# An antibody Fv against an AraC/XylS-type helix-turn-helix protein

The target is an HTH araC/xylS-type domain-containing protein from Eubacteriales.

Target sequence: MICPSSIDIWVFERLKGLLQRCCNRPLWYLISYVEEALKYIEANYSEAVTIQDLANWLGLERTYLYRLFNSMVGMSPQAYLLDVRIRQACTLLTHSDLTITNIARSVGYEDSLYFSRLFRRKKGQTPSQYRLTHQSPESNS

Starting Fv, numbered sequentially along its heavy (H:) and light (L:) chains: VH: EVQLVESGGGLVQPGGSLRLSCAASGYTISSYPMNWVRQAPGKGLEWVGMIFARLRMTRYNQKFKDRFTISVDKSKNTLYLQMNSLRAEDTAVYYCARDTVKDNSRYLDYWGQGTLVTVSS VL: DIQMTQSPSSLSASVGDRVTITCRASKTILNHLAWYQQKPGKAPKLLIYSASNLQSGVPSRFSGSGSGTDFTLTISSLQPEDFATYYCQQSNIKSSTFGQGTKVEIK

Co-folded model of the target and the binder:
Amino acid sequence: MICPSSIDIWVFERLKGLLQRCCNRPLWYLISYVEEALKYIEANYSEAVTIQDLANWLGLERTYLYRLFNSMVGMSPQAYLLDVRIRQACTLLTHSDLTITNIARSVGYEDSLYFSRLFRRKKGQTPSQYRLTHQSPESNS
Amino acid sequence: EVQLVESGGGLVQPGGSLRLSCAASGYTISSYPMNWVRQAPGKGLEWVGMIFARLRMTRYNQKFKDRFTISVDKSKNTLYLQMNSLRAEDTAVYYCARDTVKDNSRYLDYWGQGTLVTVSS
Amino acid sequence: DIQMTQSPSSLSASVGDRVTITCRASKTILNHLAWYQQKPGKAPKLLIYSASNLQSGVPSRFSGSGSGTDFTLTISSLQPEDFATYYCQQSNIKSSTFGQGTKVEIK
Repeated sequence: MICPSSIDIWVFERLKGLLQRCCNRPLWYLISYVEEALKYIEANYSEAVTIQDLANWLGLERTYLYRLFNSMVGMSPQAYLLDVRIRQACTLLTHSDLTITNIARSVGYEDSLYFSRLFRRKKGQTPSQYRLTHQSPESNS
Repeated sequence: EVQLVESGGGLVQPGGSLRLSCAASGYTISSYPMNWVRQAPGKGLEWVGMIFARLRMTRYNQKFKDRFTISVDKSKNTLYLQMNSLRAEDTAVYYCARDTVKDNSRYLDYWGQGTLVTVSS
Repeated sequence: DIQMTQSPSSLSASVGDRVTITCRASKTILNHLAWYQQKPGKAPKLLIYSASNLQSGVPSRFSGSGSGTDFTLTISSLQPEDFATYYCQQSNIKSSTFGQGTKVEIK
């Protein structure tokens, strides 16, 4: 899947619905931490946020947040942040005329050269190449 | 050395407003979540809310969300509590406290000495 | 919305007594519980974090136990400086809640 995180969210939302009926279960208590971490990352991906800061806000040690998040989401919080940023960058590349530098900053990267290398590693194309292949006949209609 | 000093308490009439200050020294206030906790005379501790200024995140006890606002001035290394529409039951000593995490448990490791707010006519 | 209920509300004890204070959460909070001591006219002081870990500088006569919903603070041999009010606290992701307090008085 190019630019999605919906599968992990969908599974998580189903688990949340089931576990809300069992309010005294330890798993329910732990799920709320991951839910808040997911929401925070999705709402604040463009900010210069560290996972340590997020851990401090959640009231967890950083290593515990990593283990908990990985066990429930299937990736580290840092990897999830990267996936969110790349997804948003894909959207901006496809649906706007913003420069690559402005897109990099809009998704949380000060260094656009670093952003371009990271994007290429994740998508197999540079941001400019991605835009060219995904600026579509649909925009001509 | 970490120190927290509250100020701005005093006598105020019902319906009035007051802004409390908490000056931090020995650390950068925006680097830790900060809390306000109050204690009415002869009563227990009541959490008012918290702020983590670096993340621009706040949480409030729902009892106070509409009337109280927590903020930080990073340049003065100072935490504030703005209290509006004050009532007699808001009479309390107000403490600021620094939040920390150890062993996946959150607790308040440094407290100020408190400032008294009295709401009466 | 987690309620914290302390028991007893107050107690009288003599120097040398073993004192036990309980705190019950309305929902599981794992071991995310702290205990504070407050003397008259003073700010609270952290005693115990993570239900059972002594804060630096706290005498070993203080101990904490429990997990889930039921927690206990124990003072193994009460000293004159231990006459104070004790509070438990939980903090979850949305809010923080203190117990109503337990006053330990000289008998």

All structures here are computer models, and their effects on binding are predicted rather than measured.

## CDR-L1 and the heavy-chain contacts

Round 1 mutates L: threonine 28 to asparagine, and predicted binding moves neither up nor down. The threonine only grazes target Pro26 and Tyr29, whereas the asparagine lies against target Asn24 and hydrogen bonds with it. Bonds to a loop may do little more than replace bonds to water. The starting design remains the incumbent, the best so far.

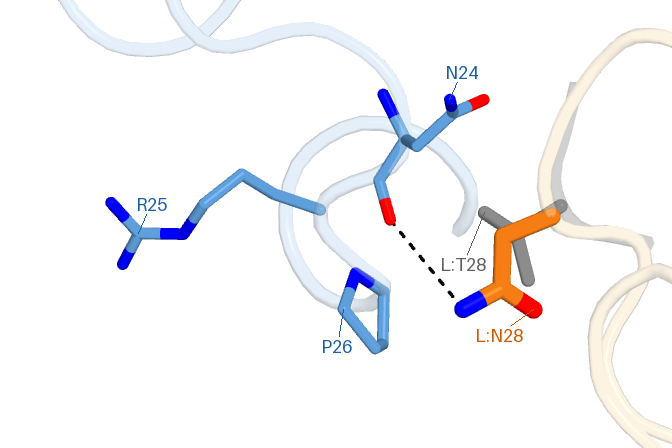
L: threonine 28 to asparagine beside target Asn24, Arg25 and Pro26, with the old side chain gray, the new one orange and the target blue. Throughout, dashed lines are the polar contacts of just the one model drawn; some don't hold up in repeat predictions, and the text doesn't count them.

Round 2 combines H: methionine 50 to phenylalanine, H: arginine 54 to leucine and H: aspartate 103 to arginine. With these introduced, predicted affinity falls steeply. In the incumbent, H:Met50 rests on target Trp57, H:Arg54 forms a salt bridge with target Asp53, and H:Asp103 makes a backbone hydrogen bond to target Glu61 despite their like charges. The variant cannot be placed reliably, and any benefit from relieving that repulsion is hidden in the combined result.

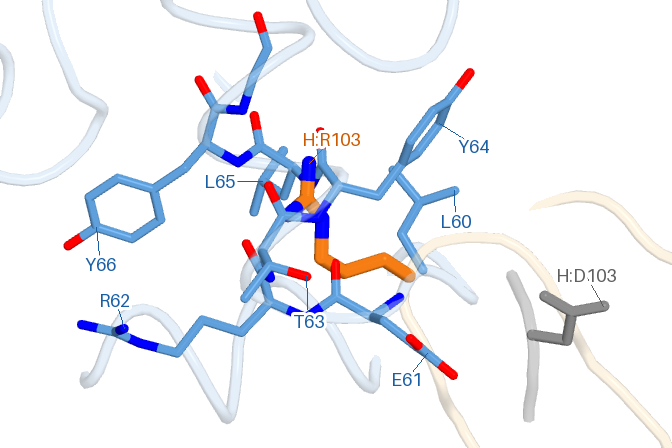
H: aspartate 103 to arginine, overlaid on the earlier pose, near target Leu60 through Arg67.

Round 3 tries H: methionine 50 to valine alone, and modelled binding is far worse than the incumbent's. There is no dependable pose to inspect, but a short, branched valine probably cannot reach target Trp57 as the flexible methionine does.

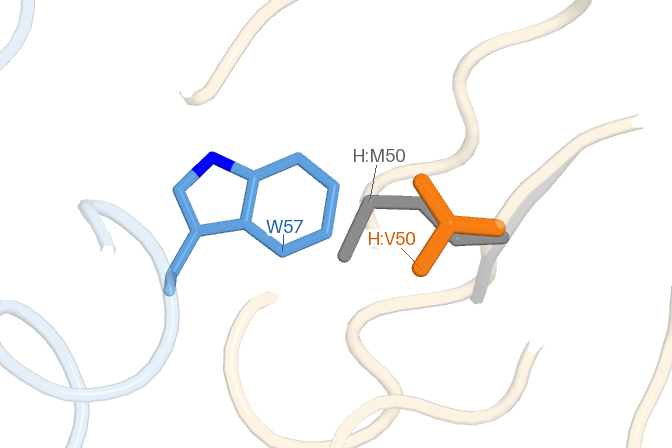
H: methionine 50 to valine, overlaid on the earlier pose, beside target Trp57.

In round 4, H: arginine 54 to glutamate seems strongly unfavorable to predicted binding. The model finds no convincing arrangement. The mutation removes the positive partner of target Asp53 and substitutes a second carboxylate, so attraction presumably becomes repulsion.

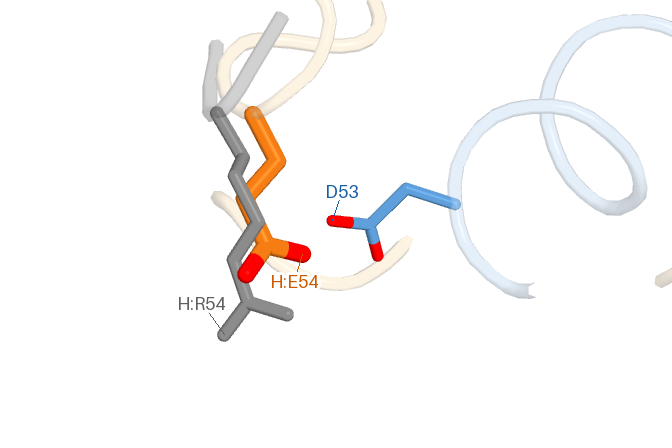
H: arginine 54 to glutamate, overlaid on the earlier pose, beside target Asp53.

In round 5, L: isoleucine 29 to tyrosine increases the computed affinity, and this design becomes the incumbent. Both residues merely brush target Tyr29, so the effect looks indirect. L:Leu30 leaves target Pro26 and gains target Tyr33 and Tyr64, H:Asn104 picks up target Leu60, and L:His32 loses its hydrogen bond to target Tyr29. The altered loop may seat its neighbors better against nonpolar surface.

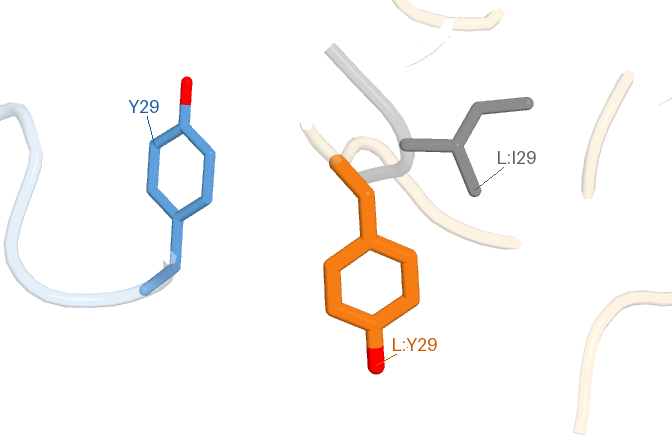
L: isoleucine 29 to tyrosine beside target Tyr29.

## CDR-H2 and CDR-H3 along target Asp53 to Tyr64

Round 6 mutates H: arginine 54 to methionine, and predicted binding heads sharply downward, with no trustworthy pose. Methionine keeps a long side chain and brings no negative charge to target Asp53. Taken with the glutamate result, this suggests that losing the salt bridge is costly even without added repulsion.

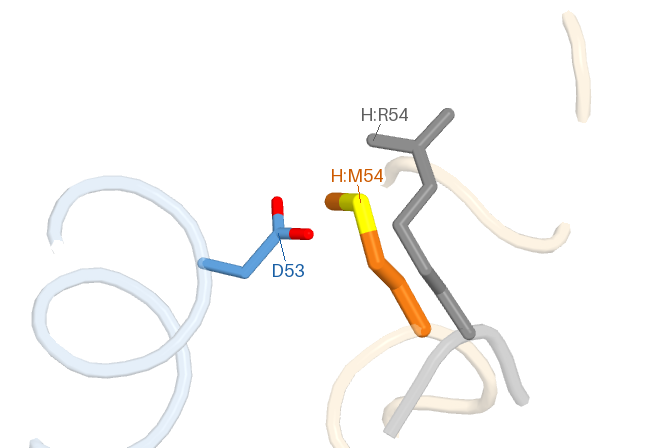
H: arginine 54 to methionine, overlaid on the earlier pose, beside target Asp53.

Round 7 brings H: leucine 55 to phenylalanine, H: valine 101 to threonine and L: leucine 30 to glutamine. With all three in place, computed affinity drops heavily. H:Leu55 had been lying against target Tyr40, Asp53 and Trp57, H:Val101 against target Gly59 and Leu60, and L:Leu30 against target Leu30, Tyr33, Leu60 and Tyr64. Extra bulk at the first site or polarity at the others could be responsible, but the pose is uncertain and the effects cannot be separated.

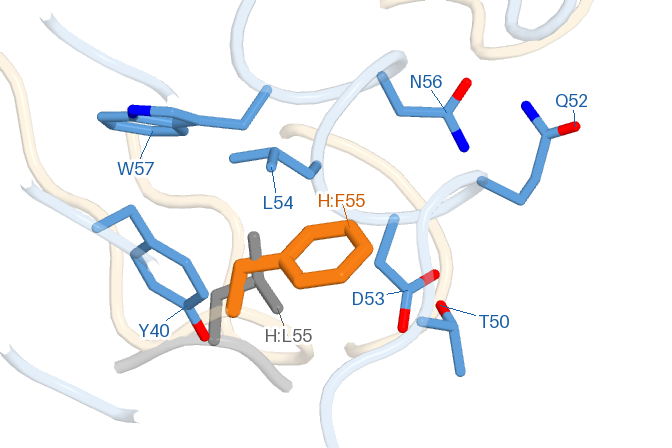
H: leucine 55 to phenylalanine, overlaid on the earlier pose, near target Tyr40, Asp53 and Trp57.

Round 8 makes H: proline 33 to glycine, H: arginine 54 to isoleucine and H: arginine 56 to glutamate. Expected binding is much poorer than the incumbent's, and no clear pose emerges. The proline only skims target Asn56, but the arginines pair with target Asp53 and Glu47, respectively. Losing those bridges is a plausible cause, consistent with the other replacements of H:Arg54, though glycine may also loosen CDR-H1.

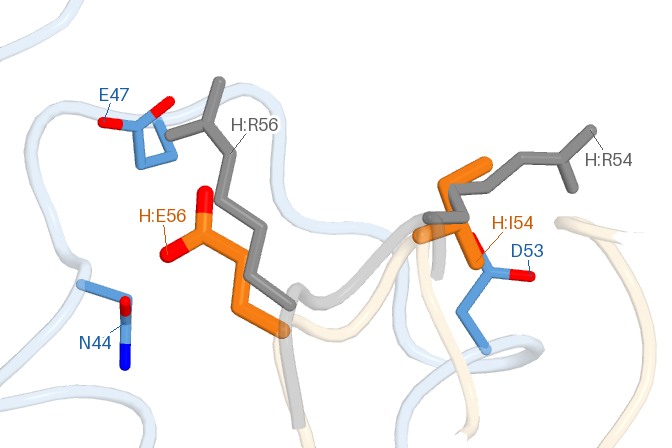
H: arginine 54 to isoleucine and H: arginine 56 to glutamate, overlaid on the earlier pose, near target Asn44, Glu47 and Asp53.

Round 9 joins H: arginine 56 to histidine, H: asparagine 104 to tyrosine and L: leucine 30 to tryptophan, a set that appears very damaging to predicted binding. Histidine is unlikely to keep the salt bridge to target Glu47. H:Asn104 had fitted among target Leu60, Glu61 and Tyr64, bonding to the Glu61 backbone, and L:Leu30 shared part of that surface. Two large rings may crowd it, although the modelled placement is too doubtful to tell.

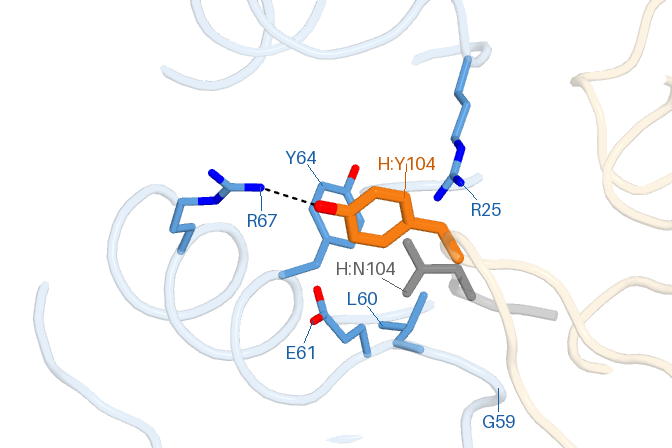
H: asparagine 104 to tyrosine near target Arg25, Leu60, Glu61 and Tyr64.

## Around target Tyr40, Trp57 and Tyr29

In round 10, H: phenylalanine 52 to leucine leaves predicted affinity essentially unaltered. Leucine keeps the contacts with target Asp53 and Trp57 and adds Tyr40, so a ring seems unnecessary here. H:Leu55 trades target Asp53 and Trp57 for Asn44 and Glu47, H:Arg59 gains a hydrogen bond to the target Trp57 backbone, and H:Arg56 loses its salt bridge. Gains and losses may cancel, and the mutation is not kept.

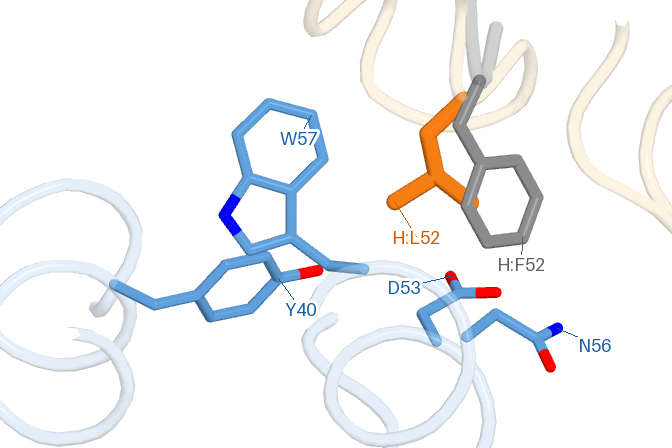
H: phenylalanine 52 to leucine among target Tyr40, Asp53, Asn56 and Trp57.

Round 11 mutates H: leucine 55 to lysine, and the predicted direction for binding is steeply down. Nearby target Asp53 might seem to invite a positive charge, but the leucine also covers the rings of target Tyr40 and Trp57. No credible pose results, perhaps because a charged group is costly to bury there.

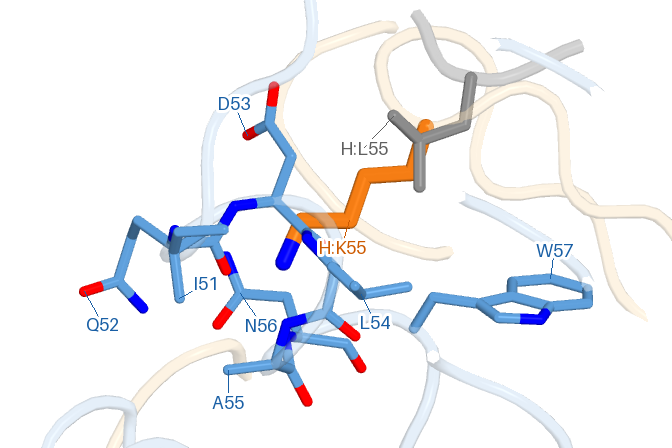
H: leucine 55 to lysine, overlaid on the earlier pose, near target Asp53, Asn56 and Trp57.

With L: tyrosine 29 to threonine introduced in round 12, computed affinity holds steady. A glancing contact with target Tyr29 gives way to a hydrogen bond with target Tyr33, while L:Thr28 settles against target Tyr29. The advantage over the original isoleucine therefore seems not to require an aromatic ring. The incumbent keeps its tyrosine.

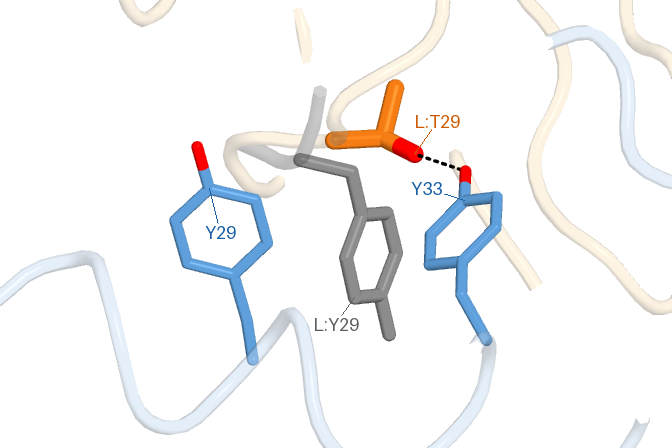
L: tyrosine 29 to threonine beside target Tyr29 and Tyr33.

After H: methionine 57 to phenylalanine in round 13, modelled binding is far weaker than the incumbent's. Methionine nestles against target Tyr40 and Trp57, while the variant has no well-defined placement. A rigid ring probably cannot follow the contour that the flexible chain fits.

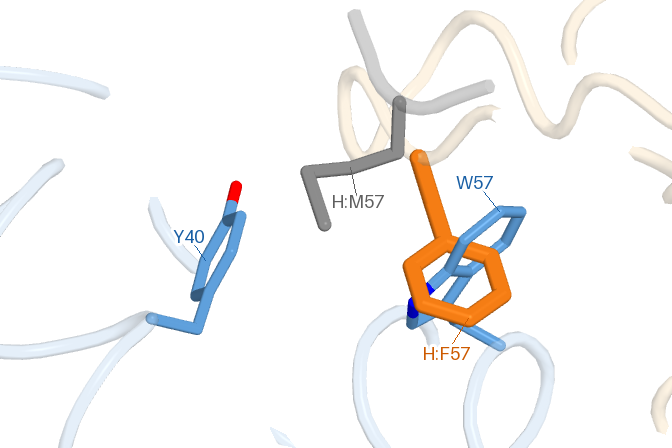
H: methionine 57 to phenylalanine, overlaid on the earlier pose, beside target Tyr40 and Trp57.

Round 14 combines H: proline 33 to valine, H: phenylalanine 52 to leucine and L: leucine 30 to phenylalanine. Together they are predicted to favor binding, and all three pass into the new incumbent. H:Val33 presses on target Asn56 and Trp57, where proline hardly reached Asn56. H:Leu52 again adds target Tyr40, and L:Phe30 exchanges the leucine's contacts for target Tyr29.

The pose also shifts. The H:Ser31 backbone bonds to target Asn56, H:Val101 reaches target Glu61, H:Leu55 moves from target Asp53 and Trp57 toward Asn44, and H:Arg56 loses its bridge to target Glu47. Since H:Leu52 alone was neutral, the gain probably involves one or both of its companions.

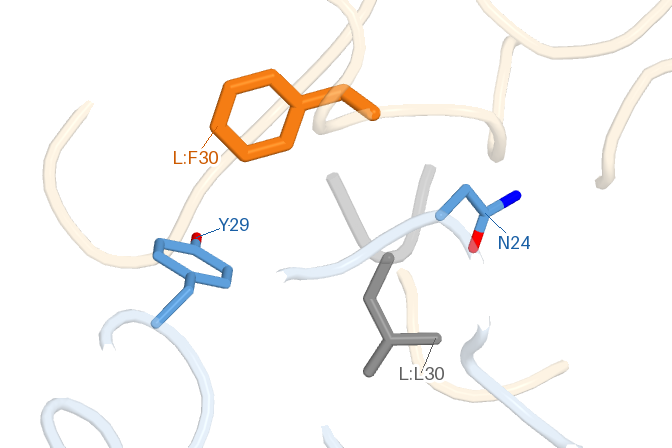
L: leucine 30 to phenylalanine near target Asn24 and Tyr29, with the old binder overlaid on the new pose.

In round 15, L: phenylalanine 30 to glycine does not appreciably change predicted affinity, and the incumbent stands. Glycine only skirts target Cys23, Asn24 and Arg25, but L:Tyr29 takes over the packing against target Tyr29 and makes a backbone hydrogen bond to target Arg25. Either the phenyl ring contributes little or its neighbor compensates.

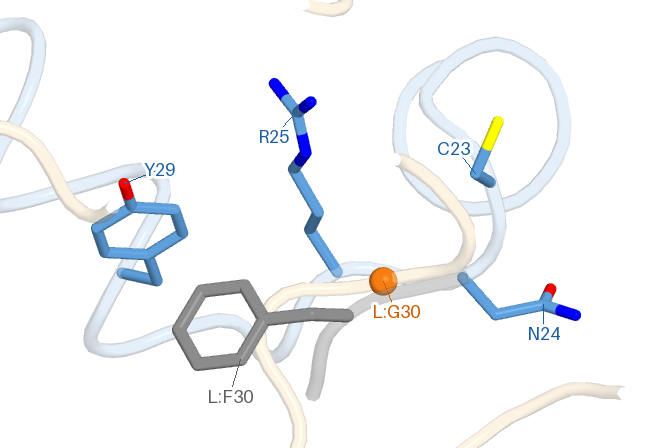
L: phenylalanine 30 to glycine near target Cys23, Asn24, Arg25 and Tyr29.

Round 16 makes H: leucine 52 to isoleucine, H: threonine 58 to glutamate and L: histidine 32 to glutamine, and predicted binding turns sharply downward. H:Ile52 retains target Asp53 and Trp57 but loses Tyr40. H:Glu58, like the threonine, scarcely meets target Trp57. L:Gln32 firms up a faint contact with target Arg25 and hydrogen bonds to target Tyr29 and Tyr33.

Meanwhile H:Val101 loses target Glu61, and H:Ser105 loses its backbone hydrogen bond with target Gly59. The heavy-chain losses may outweigh the light-chain gains, but no single mutation can be blamed, and the set is dropped.

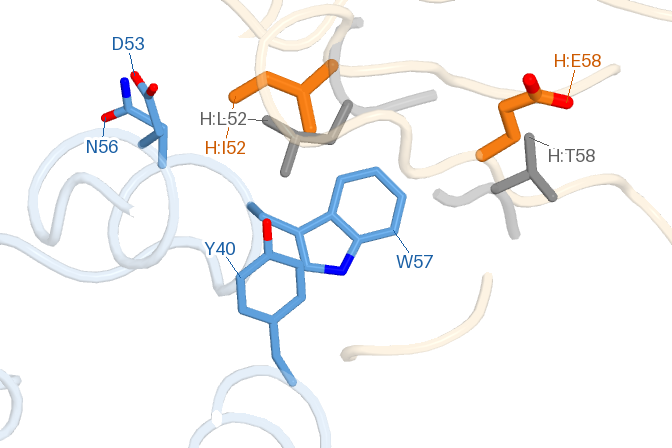
H: leucine 52 to isoleucine and H: threonine 58 to glutamate near target Tyr40, Asp53, Asn56 and Trp57.

## The whole interface

The best design comes from round 14 and is predicted to bind far better than the start. It carries L: isoleucine 29 to tyrosine, L: leucine 30 to phenylalanine, H: proline 33 to valine and H: phenylalanine 52 to leucine.

Final Fv: VH: EVQLVESGGGLVQPGGSLRLSCAASGYTISSYVMNWVRQAPGKGLEWVGMILARLRMTRYNQKFKDRFTISVDKSKNTLYLQMNSLRAEDTAVYYCARDTVKDNSRYLDYWGQGTLVTVSS VL: DIQMTQSPSSLSASVGDRVTITCRASKTYFNHLAWYQQKPGKAPKLLIYSASNLQSGVPSRFSGSGSGTDFTLTISSLQPEDFATYYCQQSNIKSSTFGQGTKVEIK

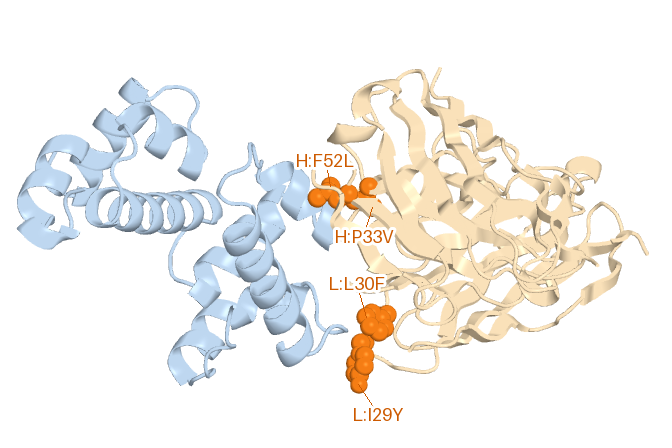
The final complex, with the target pale blue, the binder pale orange and the side chains that differ from the start as orange spheres.

The predictions favor an aliphatic cluster around target Trp57 and Tyr40, built from H:Val33, H:Met50, H:Leu52, H:Leu55 and H:Met57. Positive residues flank it: H:Arg54 pairs with target Asp53, and every design that replaces it fares far worse, while the untested H:Arg59 pairs with target Glu36. CDR-H3 follows target Asn56 to Glu61 through packing and hydrogen bonds involving the backbone. Its original residues are favored, although they were changed only in combinations.

The light chain appears more forgiving, accepting tyrosine or threonine at L:29 and phenylalanine or glycine at L:30, and extra hydrogen bonds there bring no clear predicted gain. The changes to avoid, by these predictions, are removing the positive charge at H:54, shortening H:Met50 to valine, putting lysine at H:55 and placing a phenyl ring at H:57.